The target is a transglycosylase SLT domain protein from Paenibacillaceae.

Target sequence: MSMLRKKRLYAVIFIGTVLALFSSQWLGYLIYPIHYEQEIREIAKDYGVDPLFMAAIVRVESNFKPDKSSKKNAMGLMQIMPETGEWVLEQAGFRDNTIGDLYEPTLNLKTGAWYLRFLHNMYDGLEGERTDRDRMALVAAAYNAGPGKVRQWLNEGVWDGKEATLSEVPFGETRHYVHRVLYYYKKYEALYAEDWS

Starting nanobody (VHH), numbered sequentially along the chain: DVQLQESGGGSVQAGGSLTLSCTASGLIDNKVLMGWYRQAPGKERELIATIMYDGLAFYKDSVQGRFIITRDNTGDNTKSTVTLQMNRLKPEDTAVYYCNTNFYPGEYRTWGQGTRVTVSS

The two are predicted to dock like this:
């Protein structure tokens, strides 16, 4: 074998090794980290919500920053609106907490998980066959736009509650939000589902 | 319009049990949050238990372990029935007990007329 063929062989092996390392899941964990992993897993289990879907919402809402606040006073990891937060604190019996406590990561995640479970109940059992992703799209749309608005769209036939027809959702912000949540959910599922199961 | 009918109140000695019932009717959709509140004389109305459509329940600490809320969604989707099993009753549980439905944040709550519970020492 000539020296030039040996150099070409080593280059192919080197490129193949680099591509194999980049195809490994360790690079995915670097690009798509989940923070508050233990809290998200435990709380999601306690409320019977998909932990990777919940993680995707945290990623989209705050990028895992517990002190984030919005112009409309959305609070913390899951960007809980004050009206929603007060309602959940009361209804879930999170005693001795005030609205300002929602910047605390554990309380924020519990509040958000309770609310996600509630939203899931609203859209469970709708007419027609829906995939798990369709149900996630419905819940994500309701989380962003409000459950009353999504109910209105369903009742008026503007949207049938499926991912495939997301373009029919009237609010551009909500379409974008749902796309982002489902995108991160897919990445997280590919990277974390076996370990988190 | 939504109608709420509470029943099952009465008098009992401390340590006793009572079962309250509430039937919500006229619902557009029975996937509402349902709950029990109580108001003791001279005090504000307080939430004591809530239950989701799928049966997940939450309790105020003062009743946790003594009260059990359950829900029956059988029948058509315009109705739902909740019950509150109250065990090991104490004089401080004396109140008028109210049922409500709650559809989502910011919506007006619908209240029942209440049922009186008296617990004597």
């Amino acid at each position: 074998m000539s020296m030039l063929r040996k150099k070409r062989l080593y280059a192919v092996i080197f490129i193949g090794t680099v591509l194999a390392l980049f195809s490994s899941q360790w690079l995915g964990y670097l690009i798509y980290p989940i923070h508050y992993e233990q809290e998200i897993r435990e709380i999601a289990k306690d409320y019977g919500v998909d932990p990777l879907f919940m993680a995707a919402i945290v990623r989209v809402e705050s990028n895992f920053k517990p002190d984030k606040s919005s112009k409309k006073n959305a609070m913390g990891l899951m960007q809980i609106m004050p009206e929603t937060g007060e309602w959940v604190l009361e209804q879930a019996g999170f005693r001795d907490n005030t609205i300002g406590d929602l910047y605390e990561p554990t309380l924020n995640l519990k509040t958000g998980a309770w609310y996600l479970r509630f939203l899931h109940n609203m859209y469970d059992g709708l007419e027609g066959e829906r995939t798990d992703r369709d149900r996630m799209a419905l819940v994500a749309a309701a989380y962003n736009a409000g459950p009353g608005k999504v109910r209105q769209w369903l009742n008026e036939g503007v949207w049938d509650g499926k991912e495939a027809t997301l373009s029919e959702v009237p609010f551009g912000e909500t379409r974008h939000y749902v796309h982002r949540v489902l995108y991160y959910y897919k990445k997280y599922e590919a990277l974390y589902a076996e370990d988190w199961s | 319009d939504v109608q709420l009918q509470e029943s099952g109140g009465g008098s009992v000695q401390a340590g006793g049990s009572l079962t309250l019932s509430c039937t919500a009717s006229g619902l557009i959709d029975n996937k509402v949050l349902m709950g029990w509140y109580r108001q003791a004389p001279g005090k504000e109305r307080e939430l004591i238990a809530t239950i989701m459509y799928d049966g997940l329940a939450f309790y105020k600490d003062s009743v946790q372990g003594r009260f059990i809320i359950t829900r029956d969604n059988t029948g058509d989707n315009t109705k739902s029935t909740v019950t509150l099993q109250m065990n090991r009753l104490k004089p401080e549980d004396t109140a008028v007990y109210y049922c409500n439905t709650n559809f989502y944040p910011g919506e007006y709550r619908t209240w029942g007329q209440g049922t009186r519970v008296t617990v004597s020492s």

Every structure and outcome here is a computed prediction, and none comes from a lab measurement.

Round 1 makes two changes to the starting binder, p.Leu56Phe in CDR2 and p.Tyr104Arg in CDR3, and the pair is predicted to be beneficial. Leu56 lies against the target's Arg117, while the larger Phe56 keeps that contact and also reaches the target's Tyr47. An aromatic ring plausibly suits a site between a tyrosine ring and the flat face of an arginine. Tyr104 rests on the target's Pro147 and Gly148, whereas Arg104 only grazes Trp87 and Pro147. The contacts point to Phe56 as the likelier source of the gain, but the changes are not separated here. Both carry forward in the new running best.

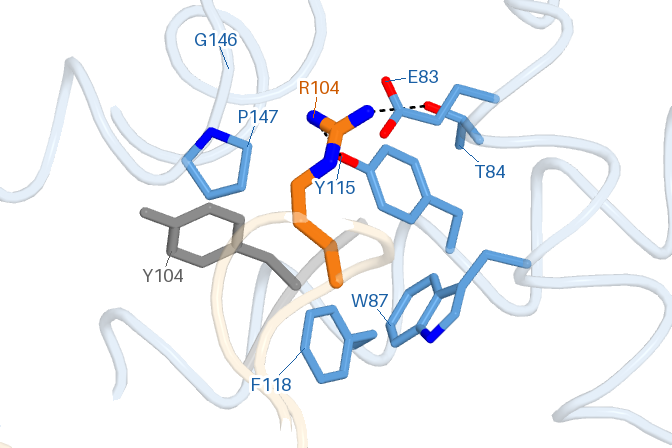
The p.Tyr104Arg change near target Trp87, Tyr115 and Pro147, with the old side chain in gray, the new one in orange and target residues in blue. Dashes in these pictures mark polar contacts in a single prediction; a bond that most other predictions lack is treated as absent in the text.

Round 2 combines p.Asp29Phe in CDR1 with p.Phe56Ser, and the design is predicted to bind far worse than the running best. Asp29 forms a salt bridge with the target's Arg151. Phe29 touches Arg151 and Met122 but cannot pair with the charge. Ser56 hydrogen-bonds to the target's Arg117 and no longer reaches Tyr47. Losing either the ion pair or the ring could account for the result, and neither change is kept.

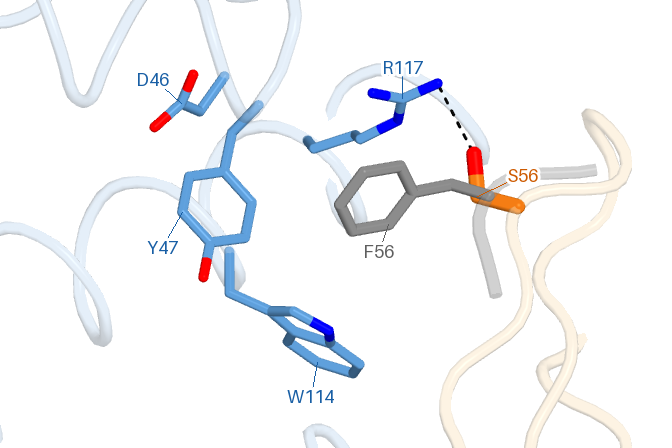
The p.Phe56Ser change beside target Tyr47, Trp114 and Arg117.

In round 3, p.Lys31Asn in CDR1 and p.Phe56Asn are together predicted to destabilize the complex severely. Asn31 sits against the target's Met122, as Lys31 does. Asn56, however, leaves the target's Tyr47 and makes only glancing contact with Arg117. The visible loss is thus mainly at position 56, although a cost from removing the lysine cannot be excluded. The running best stands.

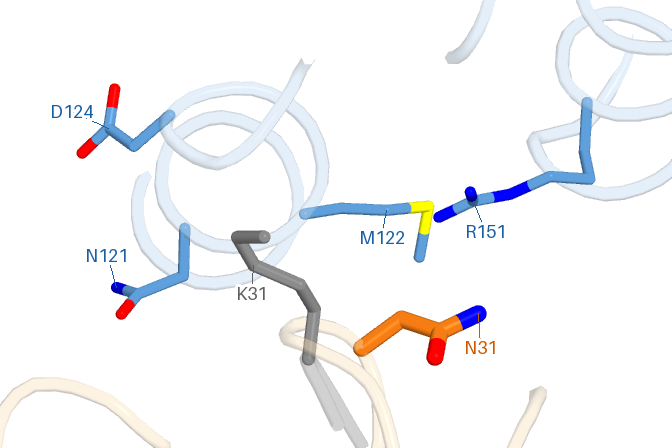
The p.Lys31Asn change near target Asn121, Met122 and Asp124.

Round 4 tests p.Phe56Glu alone, which is predicted to be deleterious. Glu56 forms a salt bridge with the target's Arg117 but gives up the ring's contact with Tyr47. In the binder's framework, Tyr37 also loses its hydrogen bonds to the target's Glu90 and Gln91. An exposed ion pair competes with water, and here it apparently fails to repay the lost aromatic contact. Phe56 stays.

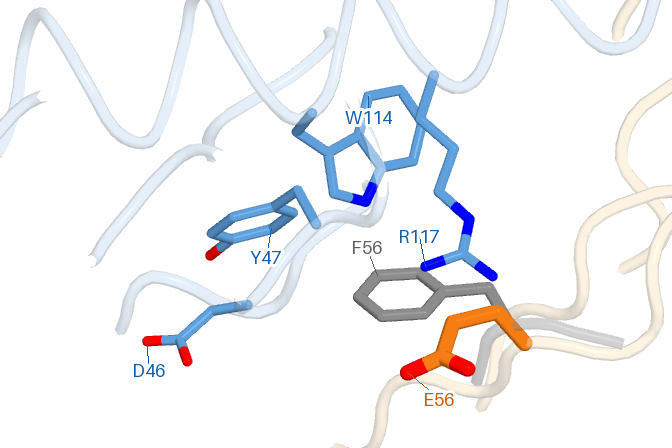
The p.Phe56Glu change with target Asp46, Tyr47, Trp114 and Arg117.

Round 5 brings p.Phe58Tyr in CDR2, with a predicted neutral effect. Both rings lie against the target's Ala92 and Gly93, where a helix gives way to a loop. The added hydroxyl finds no hydrogen-bond partner on the target, so it seems to be tolerated without contributing. The running best retains Phe58.

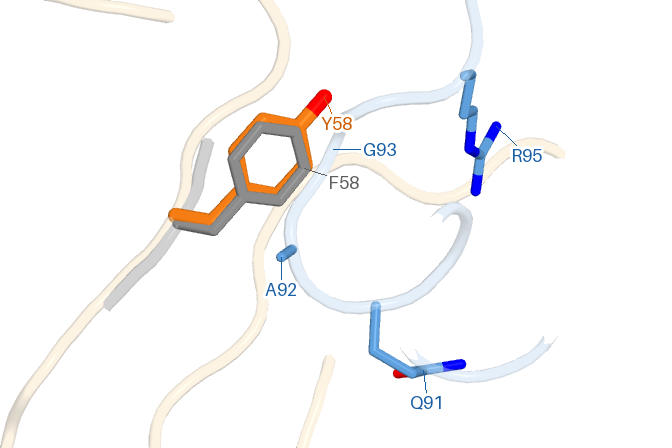
The p.Phe58Tyr change next to target Ala92, Gly93 and Arg95.

With p.Arg104Thr in round 6, the binder is predicted to bind about as well as before. The arginine's light touch on the target's Trp87 and Pro147 is replaced by closer contact between threonine and Pro147. That a short, uncharged residue does equally well suggests that neither the length nor the charge of Arg104 matters much. The change is not carried forward.

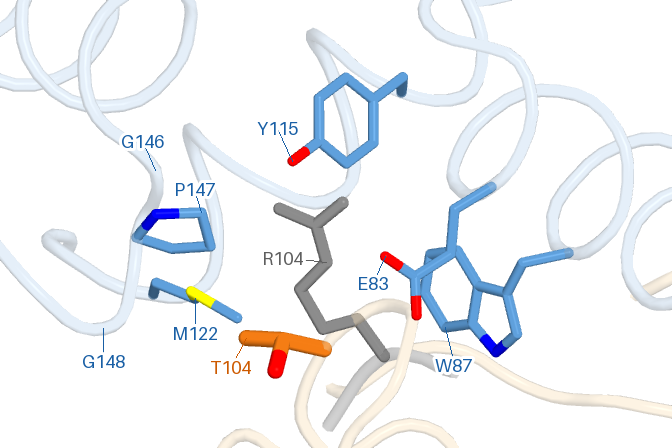
The p.Arg104Thr change near target Trp87, Pro147 and Gly148.

Round 7 introduces p.Phe103Leu in CDR3, which is predicted to be neutral. Phe103 touches the target's Met122 and Arg151, and the smaller leucine keeps only Met122. The ring's contact with Arg151 therefore appears to be worth little. The running best is unchanged.

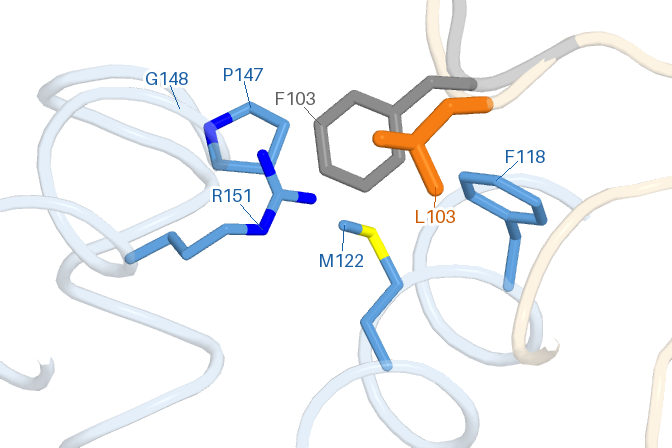
The p.Phe103Leu change beside target Phe118, Met122 and Arg151.

Round 8 pairs p.Asn102Thr with p.Arg109Ser, both in CDR3, and the pair is predicted neither to stabilize nor to destabilize the complex. Threonine takes over the asparagine's role, lying against the target's Trp87 and hydrogen-bonding to it. Ser109 drops the salt bridge that Arg109 makes with the target's Glu90 and finds no lasting partner. That bridge looks dispensable, unless the threonine is offsetting its loss. Neither change is adopted.

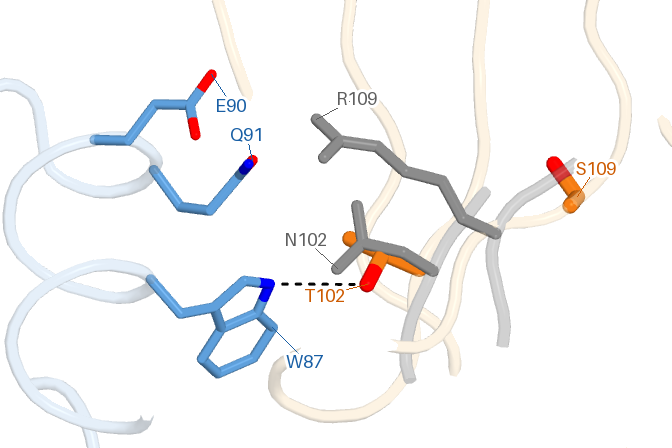
The p.Asn102Thr and p.Arg109Ser changes with target Trp87, Glu90 and Gln91.

In round 9, CDR2 receives p.Tyr53Asn and p.Phe56Leu, a combination predicted to be strongly deleterious. Tyr53 leans on the target's Asn121, which Asn53 hardly reaches, and the neighboring binder residue Asp54 loses its backbone hydrogen bond to Asn121. Leu56, the starting residue, again contacts the target's Arg117 without Tyr47. Removing both rings probably loosens the loop's hold, though their shares of the loss are unknown. Both changes are discarded.

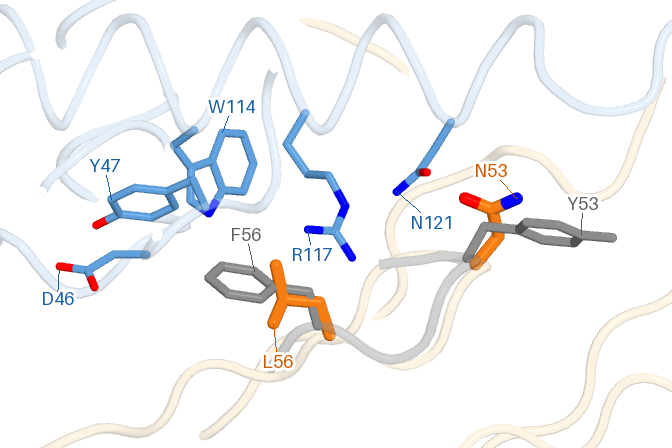
The p.Phe56Leu and p.Tyr53Asn changes near target Tyr47, Arg117 and Asn121.

Round 10 applies p.Thr50Gln and p.Phe56Trp in CDR2, and the resulting design is predicted to bind much worse. Thr50 fits against the target's Gln91 and hydrogen-bonds to its backbone. The longer Gln50 still forms a hydrogen bond with Gln91 but loses both the close fit and the backbone bond. Trp56 touches the target's Tyr47 and Arg117 just as Phe56 does. The contacts cast more suspicion on position 50, yet the bulkier indole may also be at fault. The running best remains in place.

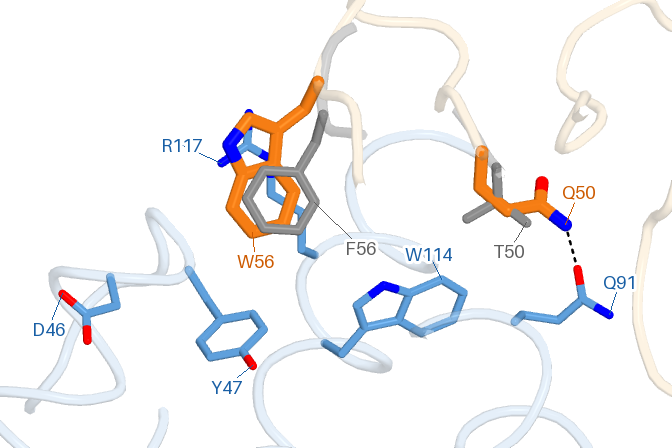
The p.Phe56Trp and p.Thr50Gln changes with target Tyr47, Gln91, Trp114 and Arg117.

Round 11 changes CDR2 with p.Met52Ser and p.Phe58Ile, which are predicted to destabilize the complex greatly. In the running best, Met52 spans the target's Trp114, Arg117 and Phe118, while Phe58 covers Ala92 and Gly93. The variant cannot be placed reliably on the target, so its new contacts are unknown. Serine is presumably too small and polar to cover the methionine's patch, and branched isoleucine may be a poor substitute for a flat ring. Neither is kept.

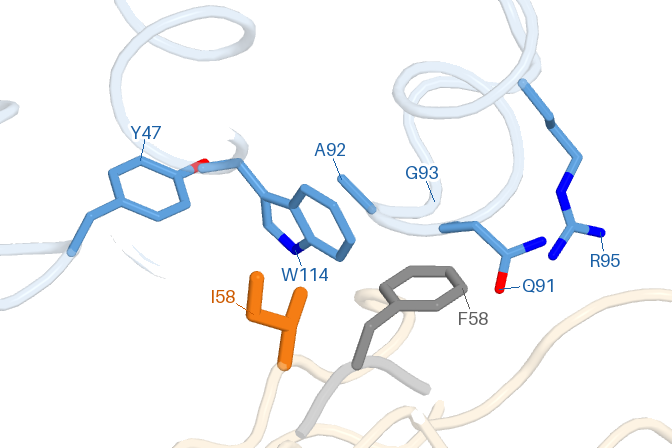
The p.Phe58Ile change near target Tyr47, Ala92, Gly93 and Trp114.

For round 12 the changes are p.Tyr53Gln and p.Asp54Ile, and the predicted effect is heavily deleterious. Gln53 loses the tyrosine's contact with the target's Asn121 and settles against nothing else. Asp54 forms a salt bridge with the target's Arg117 and hydrogen-bonds to Asn121, including through its backbone. Ile54 remains beside Asn121 but makes none of these bonds. Breaking this polar network is a likely cause, with the missing ring possibly adding to it. The running best keeps Tyr53 and Asp54.

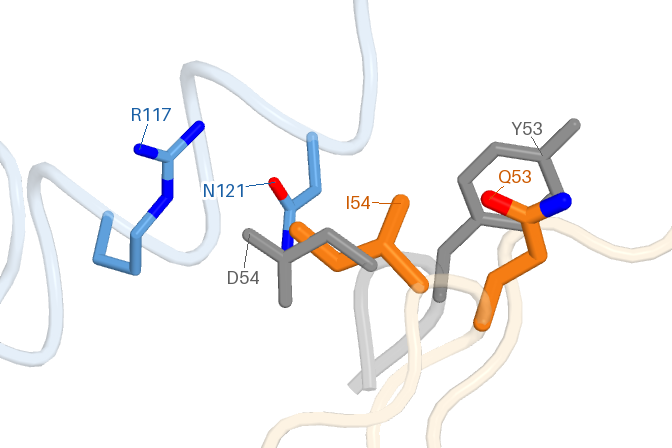
The p.Asp54Ile and p.Tyr53Gln changes beside target Arg117 and Asn121.

Round 13 makes the single change p.Asp54Phe, and the binder is predicted to bind far worse. Phe54 preserves the backbone hydrogen bond to the target's Asn121 and lies against Asn121 and Asp124, but the carboxylate's bonds to Arg117 and Asn121 are gone. Elsewhere, the binder's Tyr53 slips off Asn121 and its Asp29 loses the salt bridge to the target's Arg151. This round isolates position 54 and suggests that nonpolar bulk cannot replace a small acid between these polar partners. The change is rejected.

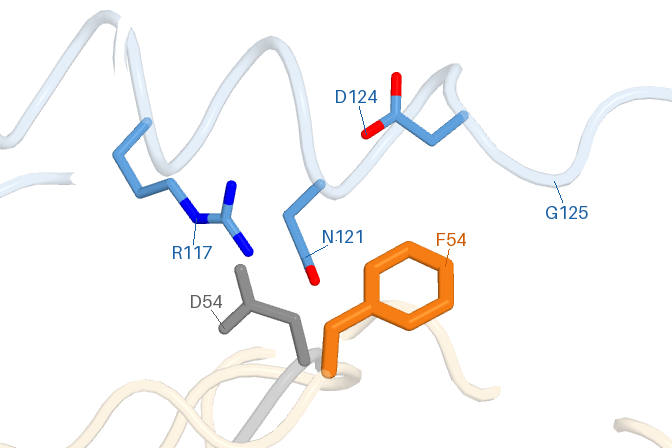
The p.Asp54Phe change with target Arg117, Asn121 and Asp124.

In round 14, p.Leu33Ile in CDR1 is predicted to leave binding essentially unchanged. Leu33 nestles among the target's Trp87, Gln91 and Trp114. Isoleucine keeps both tryptophans and trades Gln91 for Phe118, while the binder's Tyr37 and Leu47 also lose touch with Gln91. This largely aromatic patch seems to accept either aliphatic shape. Leu33 stays in the running best.

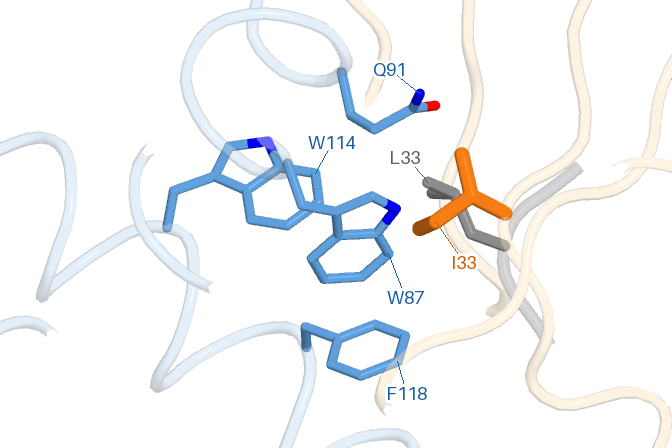
The p.Leu33Ile change among target Trp87, Gln91, Trp114 and Phe118.

Round 15 places p.Phe103Pro in CDR3, and this is predicted to stabilize the complex. Proline gives up the ring's contacts with the target's Met122 and Arg151 and only brushes Phe118. The binder's Arg104 also moves close to the like-charged Arg151. Its Pro105 regains contact with the target's Tyr115, but that happens in neutral rounds too, so the contacts do not explain the gain. Since leucine here is neutral, one possibility is that proline's restricted backbone holds the loop in a favorable shape. Pro103 joins the running best.

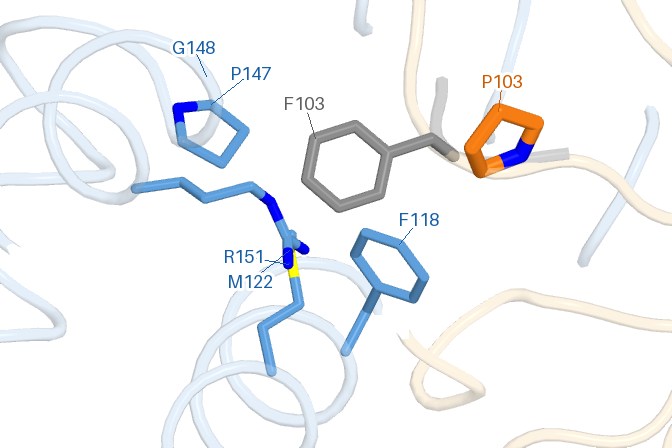
The p.Phe103Pro change near target Phe118, Met122 and Arg151.

Round 16 adds p.Phe56Asp, and the design is predicted to bind worse than the running best. Phe56 by now touches the target's Tyr47, Trp114 and Arg117, whereas Asp56 offers only a salt bridge to Arg117. The binder's Tyr53 and Phe58 also lose contact with the target's Asn121 and Gly93, respectively. As with glutamate, charge pairing appears to be worth less at this position than a ring that reaches the neighboring aromatics. The change is not kept.

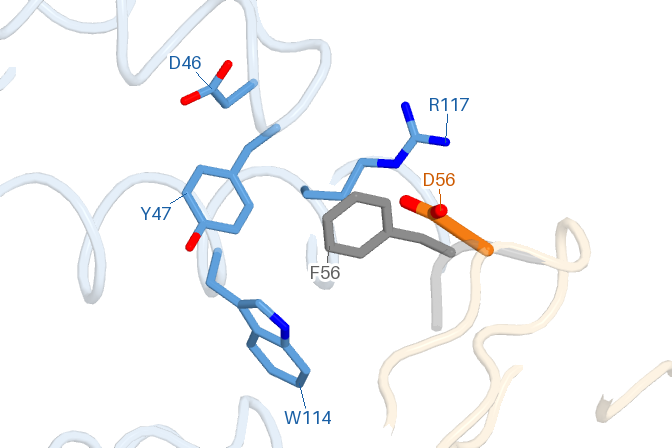
The p.Phe56Asp change beside target Tyr47, Trp114 and Arg117.

The best design overall comes from round 15 and carries p.Leu56Phe, p.Phe103Pro and p.Tyr104Arg. It is predicted to bind far better than the starting nanobody, with a confidently modelled interface.

Final sequence: DVQLQESGGGSVQAGGSLTLSCTASGLIDNKVLMGWYRQAPGKERELIATIMYDGFAFYKDSVQGRFIITRDNTGDNTKSTVTLQMNRLKPEDTAVYYCNTNPRPGEYRTWGQGTRVTVSS

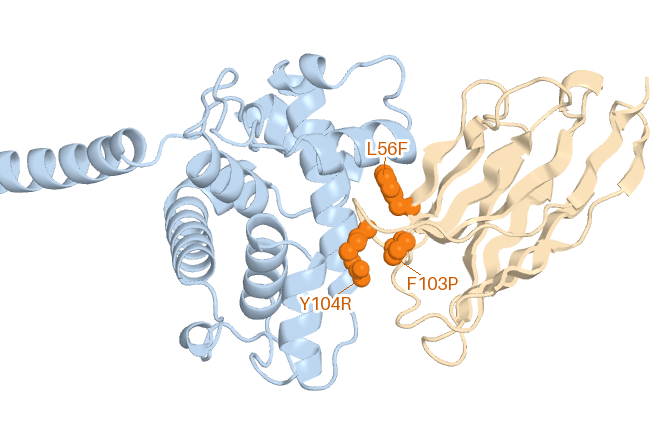
The whole final complex, with the target in pale blue, the binder in pale orange and the side chains that differ from the start as orange spheres.

Against this target, the predictions favor a CDR2 that combines nonpolar coverage with a well-placed acid. The clearest preferences are for binder Phe56 against the target's Tyr47, Trp114 and Arg117, and for binder Asp54 bonded to Arg117 and Asn121. They argue against an acid at position 56, despite the salt bridge it makes, and against a bulky nonpolar residue at 54. The binder's Thr50 at target Gln91, Met52 across Trp114 and Phe118, and Tyr53 on Asn121 also look worth keeping, as do Asp29 and Lys31, though each is changed only as part of a pair.

The predictions allow more freedom elsewhere on the binder: leucine or isoleucine at 33 against the target's tryptophans, phenylalanine or tyrosine at 58 over Ala92 and Gly93, and a small hydrogen-bonding residue at 102 beside Trp87. In CDR3 they favor proline at 103, perhaps for its effect on loop shape, and show little need for arginine at 104 or 109. The combinations they most disfavor are those that strip CDR2 of its rings or its methionine, or that disturb its close polar fit.